# Side-chain swaps in a nanobody against an HMA domain-containing protein

The starting design is a 121-residue nanobody (VHH), modelled against an HMA domain-containing protein from Chloroflexota.

Target sequence: MTRKTYIISDMHCSSCVMRLEALEDSLPGVQRVSASYQKQTLQVDFDEQTLSEEQFLAAVEQLGYHPQQK

Starting design: QVQLVESGGGLVQAGGSLRLSCAASGFSISVWRMEWYRQAPGKEREGLGYITPSGHGTRYADSVKGRFTISRDNAKNTVYLQMNSLKPEDTAVYYCNVLRFITPSLLLDYWGQGTQVTVSA

Co-folded model of the target and the binder:
């Protein structure tokens, strides 16, 4: 189980949080997603044996956000 | 073909109630998180809340907590939004949404066409 935190400077609205957090139930290998509009951050707990970091970041990009490494 | 169709909107007096439906076709809602959003003219889209596949995990935005309830009926492949104690600021187009991954690299993001809710003072 791996925990990563990313900066998402293009998170513009409160609905962005709910859309990003939907990855928790829509993307296998993700255990928990926590987004903060105020901090402009995304924290994820994921199983690297099921989902690579690259696959997770690609999923975030498909939602329309541009994650940056912390 | 995946489709989400919202219905049940209309004109209602402040303090009233309304129940919205989101009928899904082309997939089973039983294994997916289903979400409700709304958008008023000239405002950003607001996330209202969601219901997990089991139906036991619900979450609501502070603006609607205690007044709105999300439920699901998997046999009818339909999600509901029960809206009580409606206020003029609840006036918006209401949308349901599902995010589905076909593969880890392929996200499908489905939205309904929306249903208008108008709350008069």
């Amino acid at each position: 189980m791996t925990r990563k935190t990313y900066i998402i400077s293009d998170m513009h609205c409160s609905s962005c949080v709910m859309r990003l957090e939907a990855l928790e139930d829509s993307l296998p290998g993700v255990q928990r997603v926590s987004a903060s509009y105020q901090k402009q951050t995304l924290q994820v707990d994921f199983d690297e044996q099921t989902l690579s970091e690259e696959q997770f970041l690609a999923a975030v990009e498909q939602l329309g956000y541009h994650p940056q490494q912390k | 073909q995946v489709q989400l169709v919202e219905s049940g909107g209309g004109l209602v007096q402040a303090g009233g109630s309304l129940r919205l439906s989101c009928a899904a076709s082309g997939f089973s809602i039983s294994v997916w998180r289903m979400e409700w959003y709304r958008q008023a003219p000239g405002k950003e889209r607001e996330g209202l809340g969601y219901i997990t596949p089991s139906g036991h995990g619900t979450r609501y935005a502070d603006s609607v907590k205690g007044r709105f309830t999300i439920s699901r009926d998997n046999a009818k492949n339909t999600v509901y939004l029960q809206m009580n104690s409606l206020k003029p600021e609840d006036t918006a187009v209401y949308y349901c949404n599902v995010l589905r991954f076909i593969t880890p690299s392929l996200l499908l993001d489905y939205w309904g066409q929306g249903t208008q809710v108008t709350v008069s003072a």

Each reported effect rests on a predicted interface, so structures and outcomes alike are computed rather than measured. Numbering is sequential along each chain and follows no antibody scheme.

The binder lies across two target helices. On the first, its framework Tyr37 rests against Ser15, Met18 and Arg19, while its Arg33, Arg59 and Asp109 form salt bridges with Asp25, Glu21 and Arg19, respectively. CDR3 reaches the second helix, placing Phe101 among target Leu23, Ser26, Leu27 and Ala59. Each step is compared with the parent sequence, the best design up to that point.

## Step 1

With glycine 49 to aspartate and serine 105 to glycine, the binder's predicted hold on the target tightens. Framework position 49 still only grazes target Met18, and CDR3 position 105 keeps its backbone hydrogen bond to Gln62. Elsewhere, binder Tyr60 gains contacts with Val17 and Met18, while Arg59 loses its salt bridge and Phe101 some packing. The benefit may therefore be indirect. Both swaps enter the parent sequence.

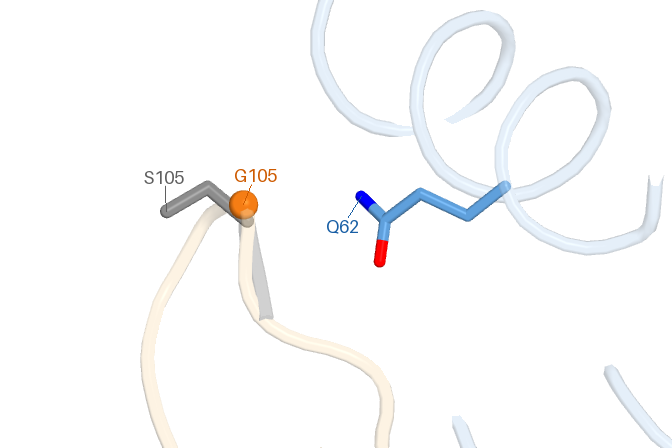
Serine 105 to glycine beside target Gln62, with the old side chain gray, the new one orange and target residues blue. Throughout, dashed lines are the polar contacts of just the one model drawn; the text follows the consensus of the predictions, so the two can differ.

## Step 2

Per the model, leucine 48 to tyrosine with tyrosine 50 to arginine probably impairs recognition of the target. In CDR2, Arg50 trades a glancing contact with target Met18 for a salt bridge to Glu21, while framework position 48 remains marginal. Binder Tyr37 and Tyr60 lose packing on Arg19 and Val17, respectively, which may outweigh the new charge pair. Neither swap is kept.

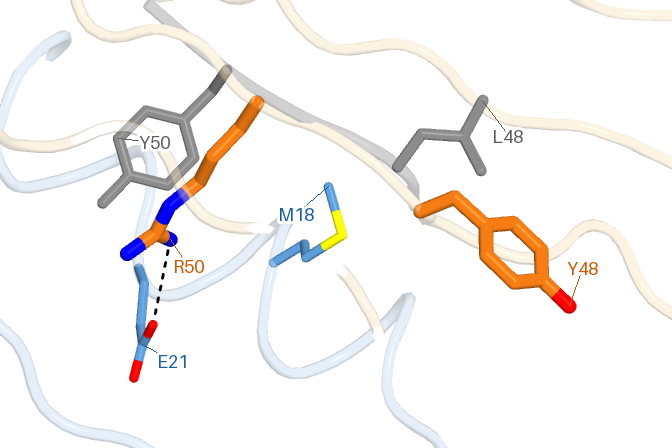
Tyrosine 50 to arginine and leucine 48 to tyrosine, with target Met18 and Glu21.

## Step 3

Where glycine 105 to histidine and leucine 106 to glutamine are made, predicted affinity is roughly preserved. His105 packs against target Ala58 but lacks the backbone bond to Gln62, and Gln106 gives up a faint contact with that same residue. Gains and losses in this part of CDR3 appear to balance, and the parent sequence stands.

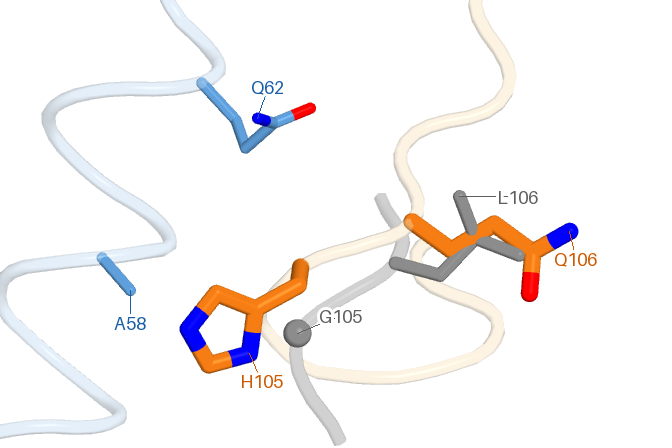
Glycine 105 to histidine and leucine 106 to glutamine, with target Ala58 and Gln62.

## Step 4

With leucine 48 to methionine and aspartate 109 to glutamine, the modelled hold loosens sharply. In the parent, Leu48 only brushes target Met18, whereas Asp109 in CDR3 pairs with Arg19. Glutamine removes that charge, but the variant cannot be placed reliably on the target, and the loss cannot be assigned to either swap. Both are dropped.

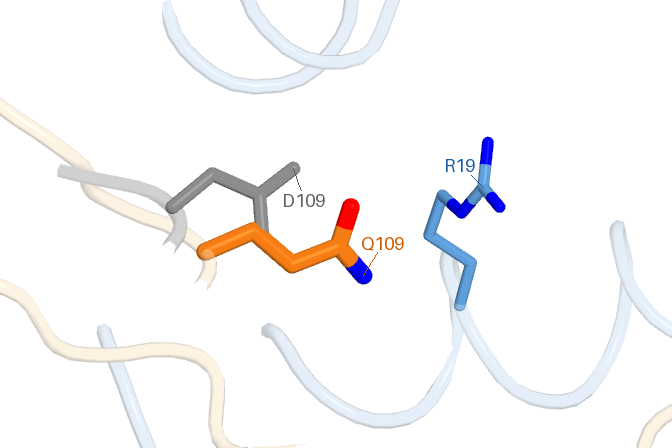
Aspartate 109 to glutamine, with target Arg19.

## Step 5

Per the model, combining glycine 47 to isoleucine, aspartate 49 to tryptophan, tyrosine 50 to isoleucine and leucine 107 to isoleucine probably weakens recognition. The first three positions originally skim target Met18, while Leu107 packs on Gln62 and Leu63. Added framework bulk or altered CDR3 packing could be responsible, but no dependable pose emerges to distinguish them. The parent is retained.

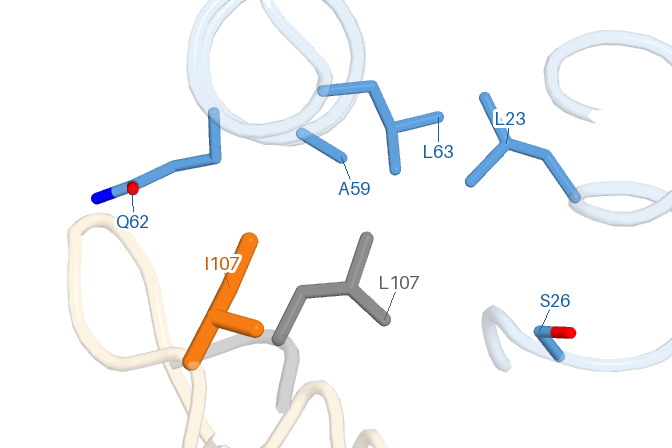
Leucine 107 to isoleucine, with target Leu23, Ser26, Ala59, Gln62 and Leu63.

## Step 6

Where aspartate 49 to glycine and tyrosine 50 to glutamate are introduced, computed affinity slips. Both positions stay at the fringe of target Met18. Binder Tyr60 loses its contacts with Val17 and Met18, although Arg59 regains its bridge to Glu21. A carboxylate at position 50 may be poorly suited to a helix bearing Glu21, Glu24 and Asp25. The swaps are discarded.

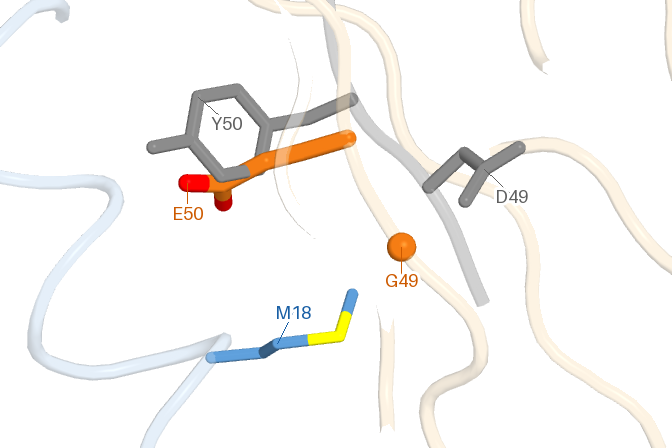
Tyrosine 50 to glutamate and aspartate 49 to glycine, with target Met18.

## Step 7

With glycine 47 to serine and leucine 48 to tyrosine, the expected hold loosens. Ser47 packs more closely than glycine on target Ser15 and Met18, but Tyr48 makes no lasting contact, and binder Tyr60 loses its Val17 contact and its hydrogen bond to Met18. Three setbacks now include a replacement of Leu48, suggesting a structural role, though none isolates it. The parent is unchanged.

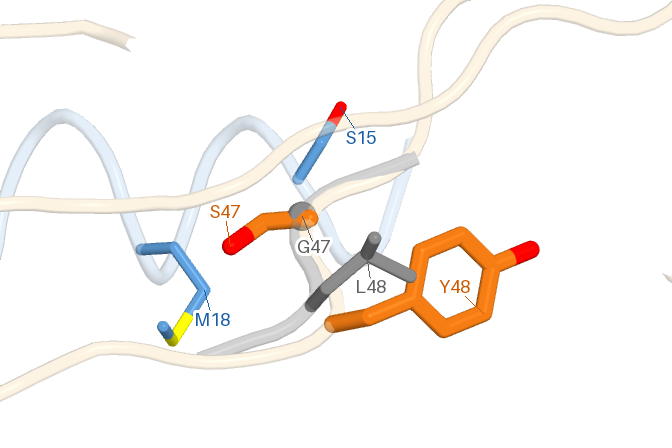
Glycine 47 to serine and leucine 48 to tyrosine, with target Ser15 and Met18.

## Step 8

Per the model, threonine 52 to arginine with glycine 105 to tyrosine probably enhances recognition. Threonine hardly reaches target Asp25, whereas Arg52 extends from CDR2 to form salt bridges with both Glu24 and Asp25. Tyr105 adds packing on Gln55 and Ala58 and, unlike histidine, retains the backbone bond to Gln62. Charge complementarity and the added aromatic surface could each contribute. Both swaps join the parent sequence.

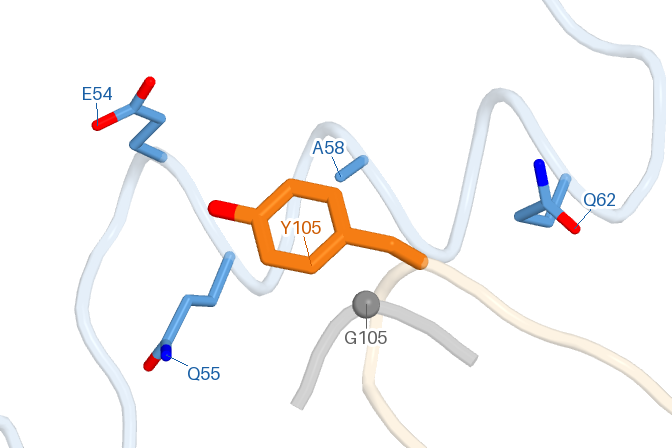
Glycine 105 to tyrosine, with target Glu54, Gln55, Ala58 and Gln62.

## Step 9

Where aspartate 49 to glycine and phenylalanine 101 to proline are made, predicted affinity holds about level. Position 49 remains peripheral. Phe101 touches target Leu23, Ser26, Leu27, Ala59, Gln62 and Leu63, of which proline keeps only Ser26. New backbone hydrogen bonds from binder Leu99 and Pro104 may compensate, but the contacts do not fully explain this tolerance. The parent stays in place.

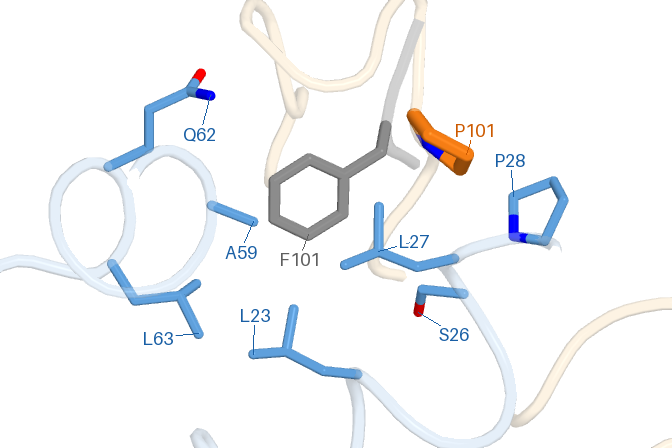
Phenylalanine 101 to proline, with target residues including Leu23, Ser26, Leu27 and Ala59.

## Step 10

With serine 28 to threonine, aspartate 49 to glycine, tyrosine 50 to arginine and aspartate 109 to glutamine, the predicted hold tightens. Position 28 in CDR1 stays off the interface, and position 49 remains marginal. Arg50 packs on target Met18 as tyrosine did, and Gln109 replaces the salt bridge to Arg19 with a hydrogen bond. Binder Gly47 gains a backbone bond to Ser15.

Arg50 and Gln109 each appear in an earlier setback alongside a Leu48 swap, so their effects may depend on context. No single swap can be credited, and all four are carried forward.

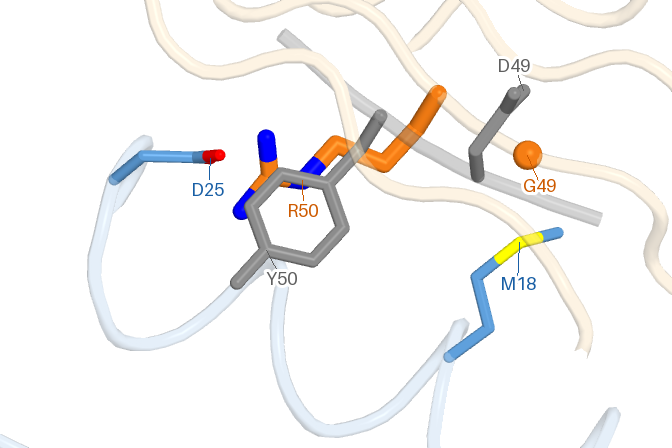
Tyrosine 50 to arginine and aspartate 49 to glycine, with target Met18 and Asp25.

## Step 11

Per the model, arginine 52 to serine, proline 53 to alanine, phenylalanine 101 to glutamate and proline 104 to leucine together probably impair recognition severely. In the parent, Arg52 and Pro53 rest on target Asp25, while Phe101 and Pro104 both contact Leu27. The variant has no trustworthy pose. Putting a charge in a nonpolar site and removing two loop-stiffening prolines are both plausible costs. None of the swaps is kept.

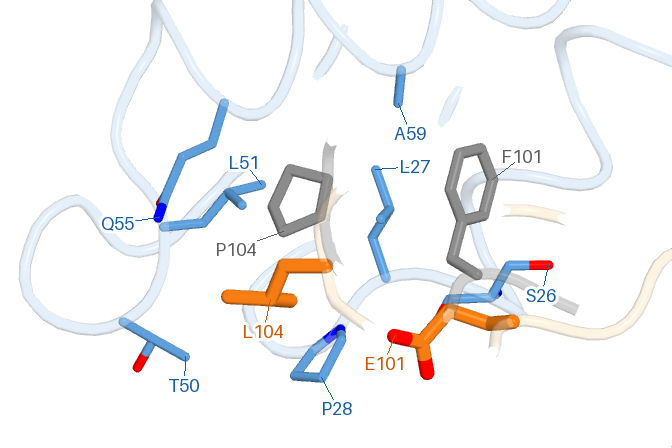
Phenylalanine 101 to glutamate and proline 104 to leucine, with target residues including Leu27, Leu51, Gln55 and Ala59.

## Step 12

Where arginine 50 to tyrosine and phenylalanine 101 to proline are made, modelled affinity falls steeply. Tyr50 maintains packing on target Met18, but Pro101 again touches only Ser26, giving up Leu23, Leu27, Ala59 and Leu63. Because proline is tolerated in step 9, its cost may depend on the surrounding sequence, and the reversal at position 50 may also matter. The parent is retained.

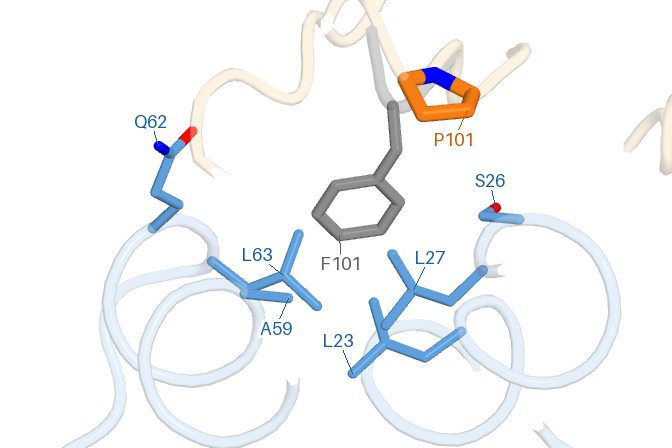
Phenylalanine 101 to proline, with target residues including Leu23, Ser26, Leu27 and Leu63.

## Step 13

With glutamate 46 to aspartate, glycine 47 to proline, arginine 52 to valine and leucine 106 to phenylalanine, the computed hold is essentially unchanged. Asp46 loses a faint contact with target Ser15, and Pro47 exchanges a backbone bond to Ser15 for packing on Ser15 and Met18. Val52 still rests on Asp25, suggesting that charge is dispensable here, while position 106 still only grazes Gln62. The swaps are not adopted.

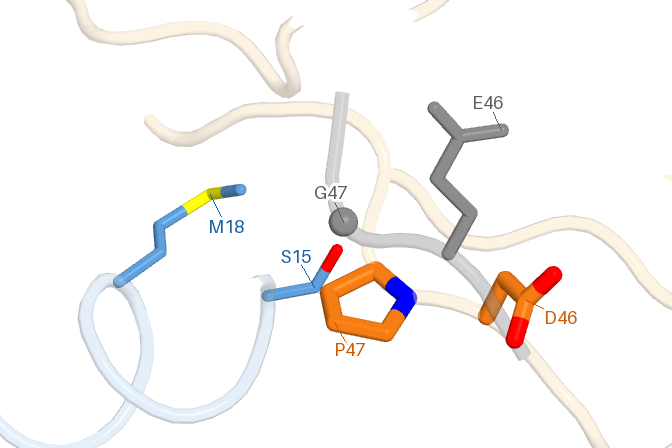
Glycine 47 to proline and glutamate 46 to aspartate, with target Ser15 and Met18.

## Step 14

Per the model, arginine 52 to serine, phenylalanine 101 to isoleucine, tyrosine 105 to valine and glutamine 109 to aspartate together probably weaken recognition greatly. Ser52 no longer reaches target Asp25, Ile101 loses Ala59 and Leu63, and Val105 loses Gln55 and Ala58. Asp109 restores the salt bridge to Arg19, but this apparently cannot offset the lost packing. The parent stands.

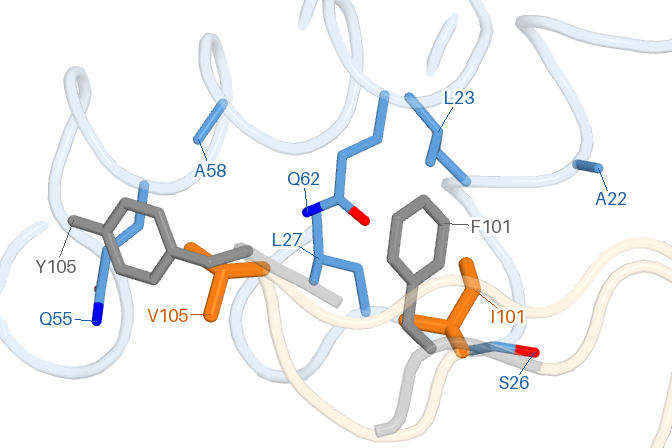
Phenylalanine 101 to isoleucine and tyrosine 105 to valine, with target residues including Leu23, Leu27, Gln55 and Ala58.

## Step 15

Where threonine 103 to glycine and leucine 108 to proline are introduced, predicted affinity drops markedly. Neither original CDR3 residue contacts the target steadily, and of the replacements only Gly103 brushes it, at Leu27 and Pro28. Changed backbone flexibility may reshape the loop, consistent with binder Phe101 losing its contact with Leu63. Both swaps are set aside.

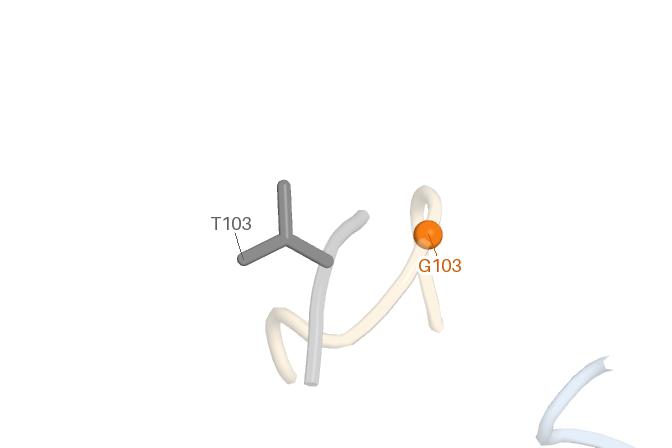
Threonine 103 to glycine, with no target residue close enough to be drawn.

## Step 16

With phenylalanine 101 to proline and threonine 103 to glycine, the predicted hold loosens drastically. The pair removes the ring lying between the target helices and loosens the neighbouring backbone, which may unsettle CDR3. The resulting pose is too uncertain to assign contacts, and neither swap is kept.

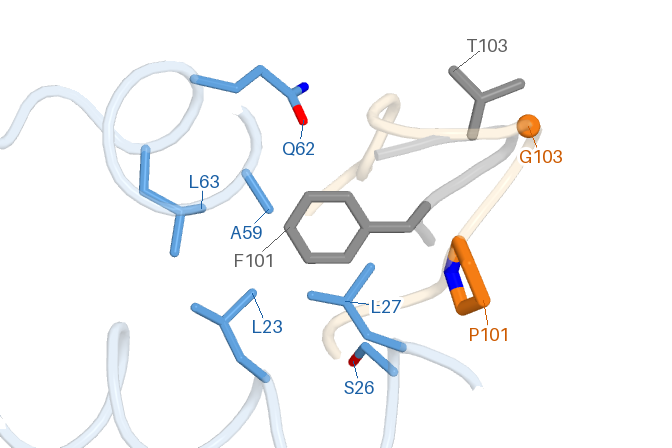
Phenylalanine 101 to proline and threonine 103 to glycine, with target residues including Leu23, Leu27, Ala59 and Leu63.

## Final design and what the predictions favor

The best design comes from step 10. It differs from the start at Thr28, Arg50, Arg52, Tyr105 and Gln109, and is predicted to bind far better, with moderate confidence in its interface.

Final design: QVQLVESGGGLVQAGGSLRLSCAASGFTISVWRMEWYRQAPGKEREGLGRIRPSGHGTRYADSVKGRFTISRDNAKNTVYLQMNSLKPEDTAVYYCNVLRFITPYLLLQYWGQGTQVTVSA

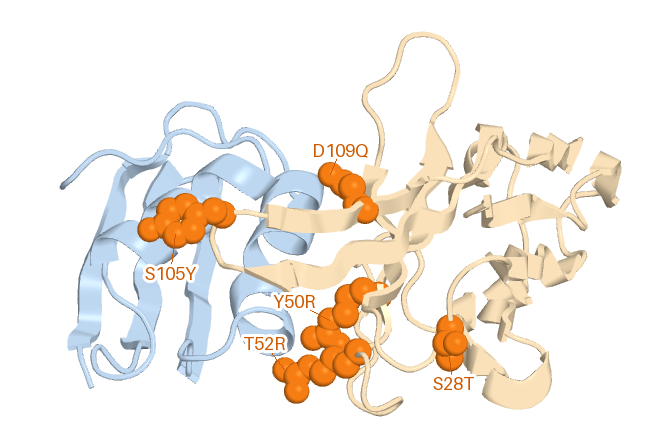
The whole final complex, with the target pale blue, the binder pale orange and side chains that differ from the start as orange spheres.

On the first target helix, the predictions favor covering Met18 with binder Glu35, Tyr37 and Arg50, and meeting the acidic residues with arginines, as in the Arg33–Asp25 and Arg59–Glu21 pairs. Position 52 seems to need enough bulk to reach Asp25, and a neutral hydrogen-bonding side chain at 109 can serve target Arg19.

Between the helices, they favor phenylalanine at 101 against target Leu23, Leu27, Ala59 and Leu63, despite one tolerated proline. Along the second helix, they favor Pro104, a tyrosine at 105 over Gln55 and Ala58, and backbone bonds from positions 105 and 107 to Gln62.

Changes to avoid, all inferred from combined swaps, include replacing Leu48, an acid at 50 or 101, serine at 52, and glycine at 103 or proline at 108 in CDR3.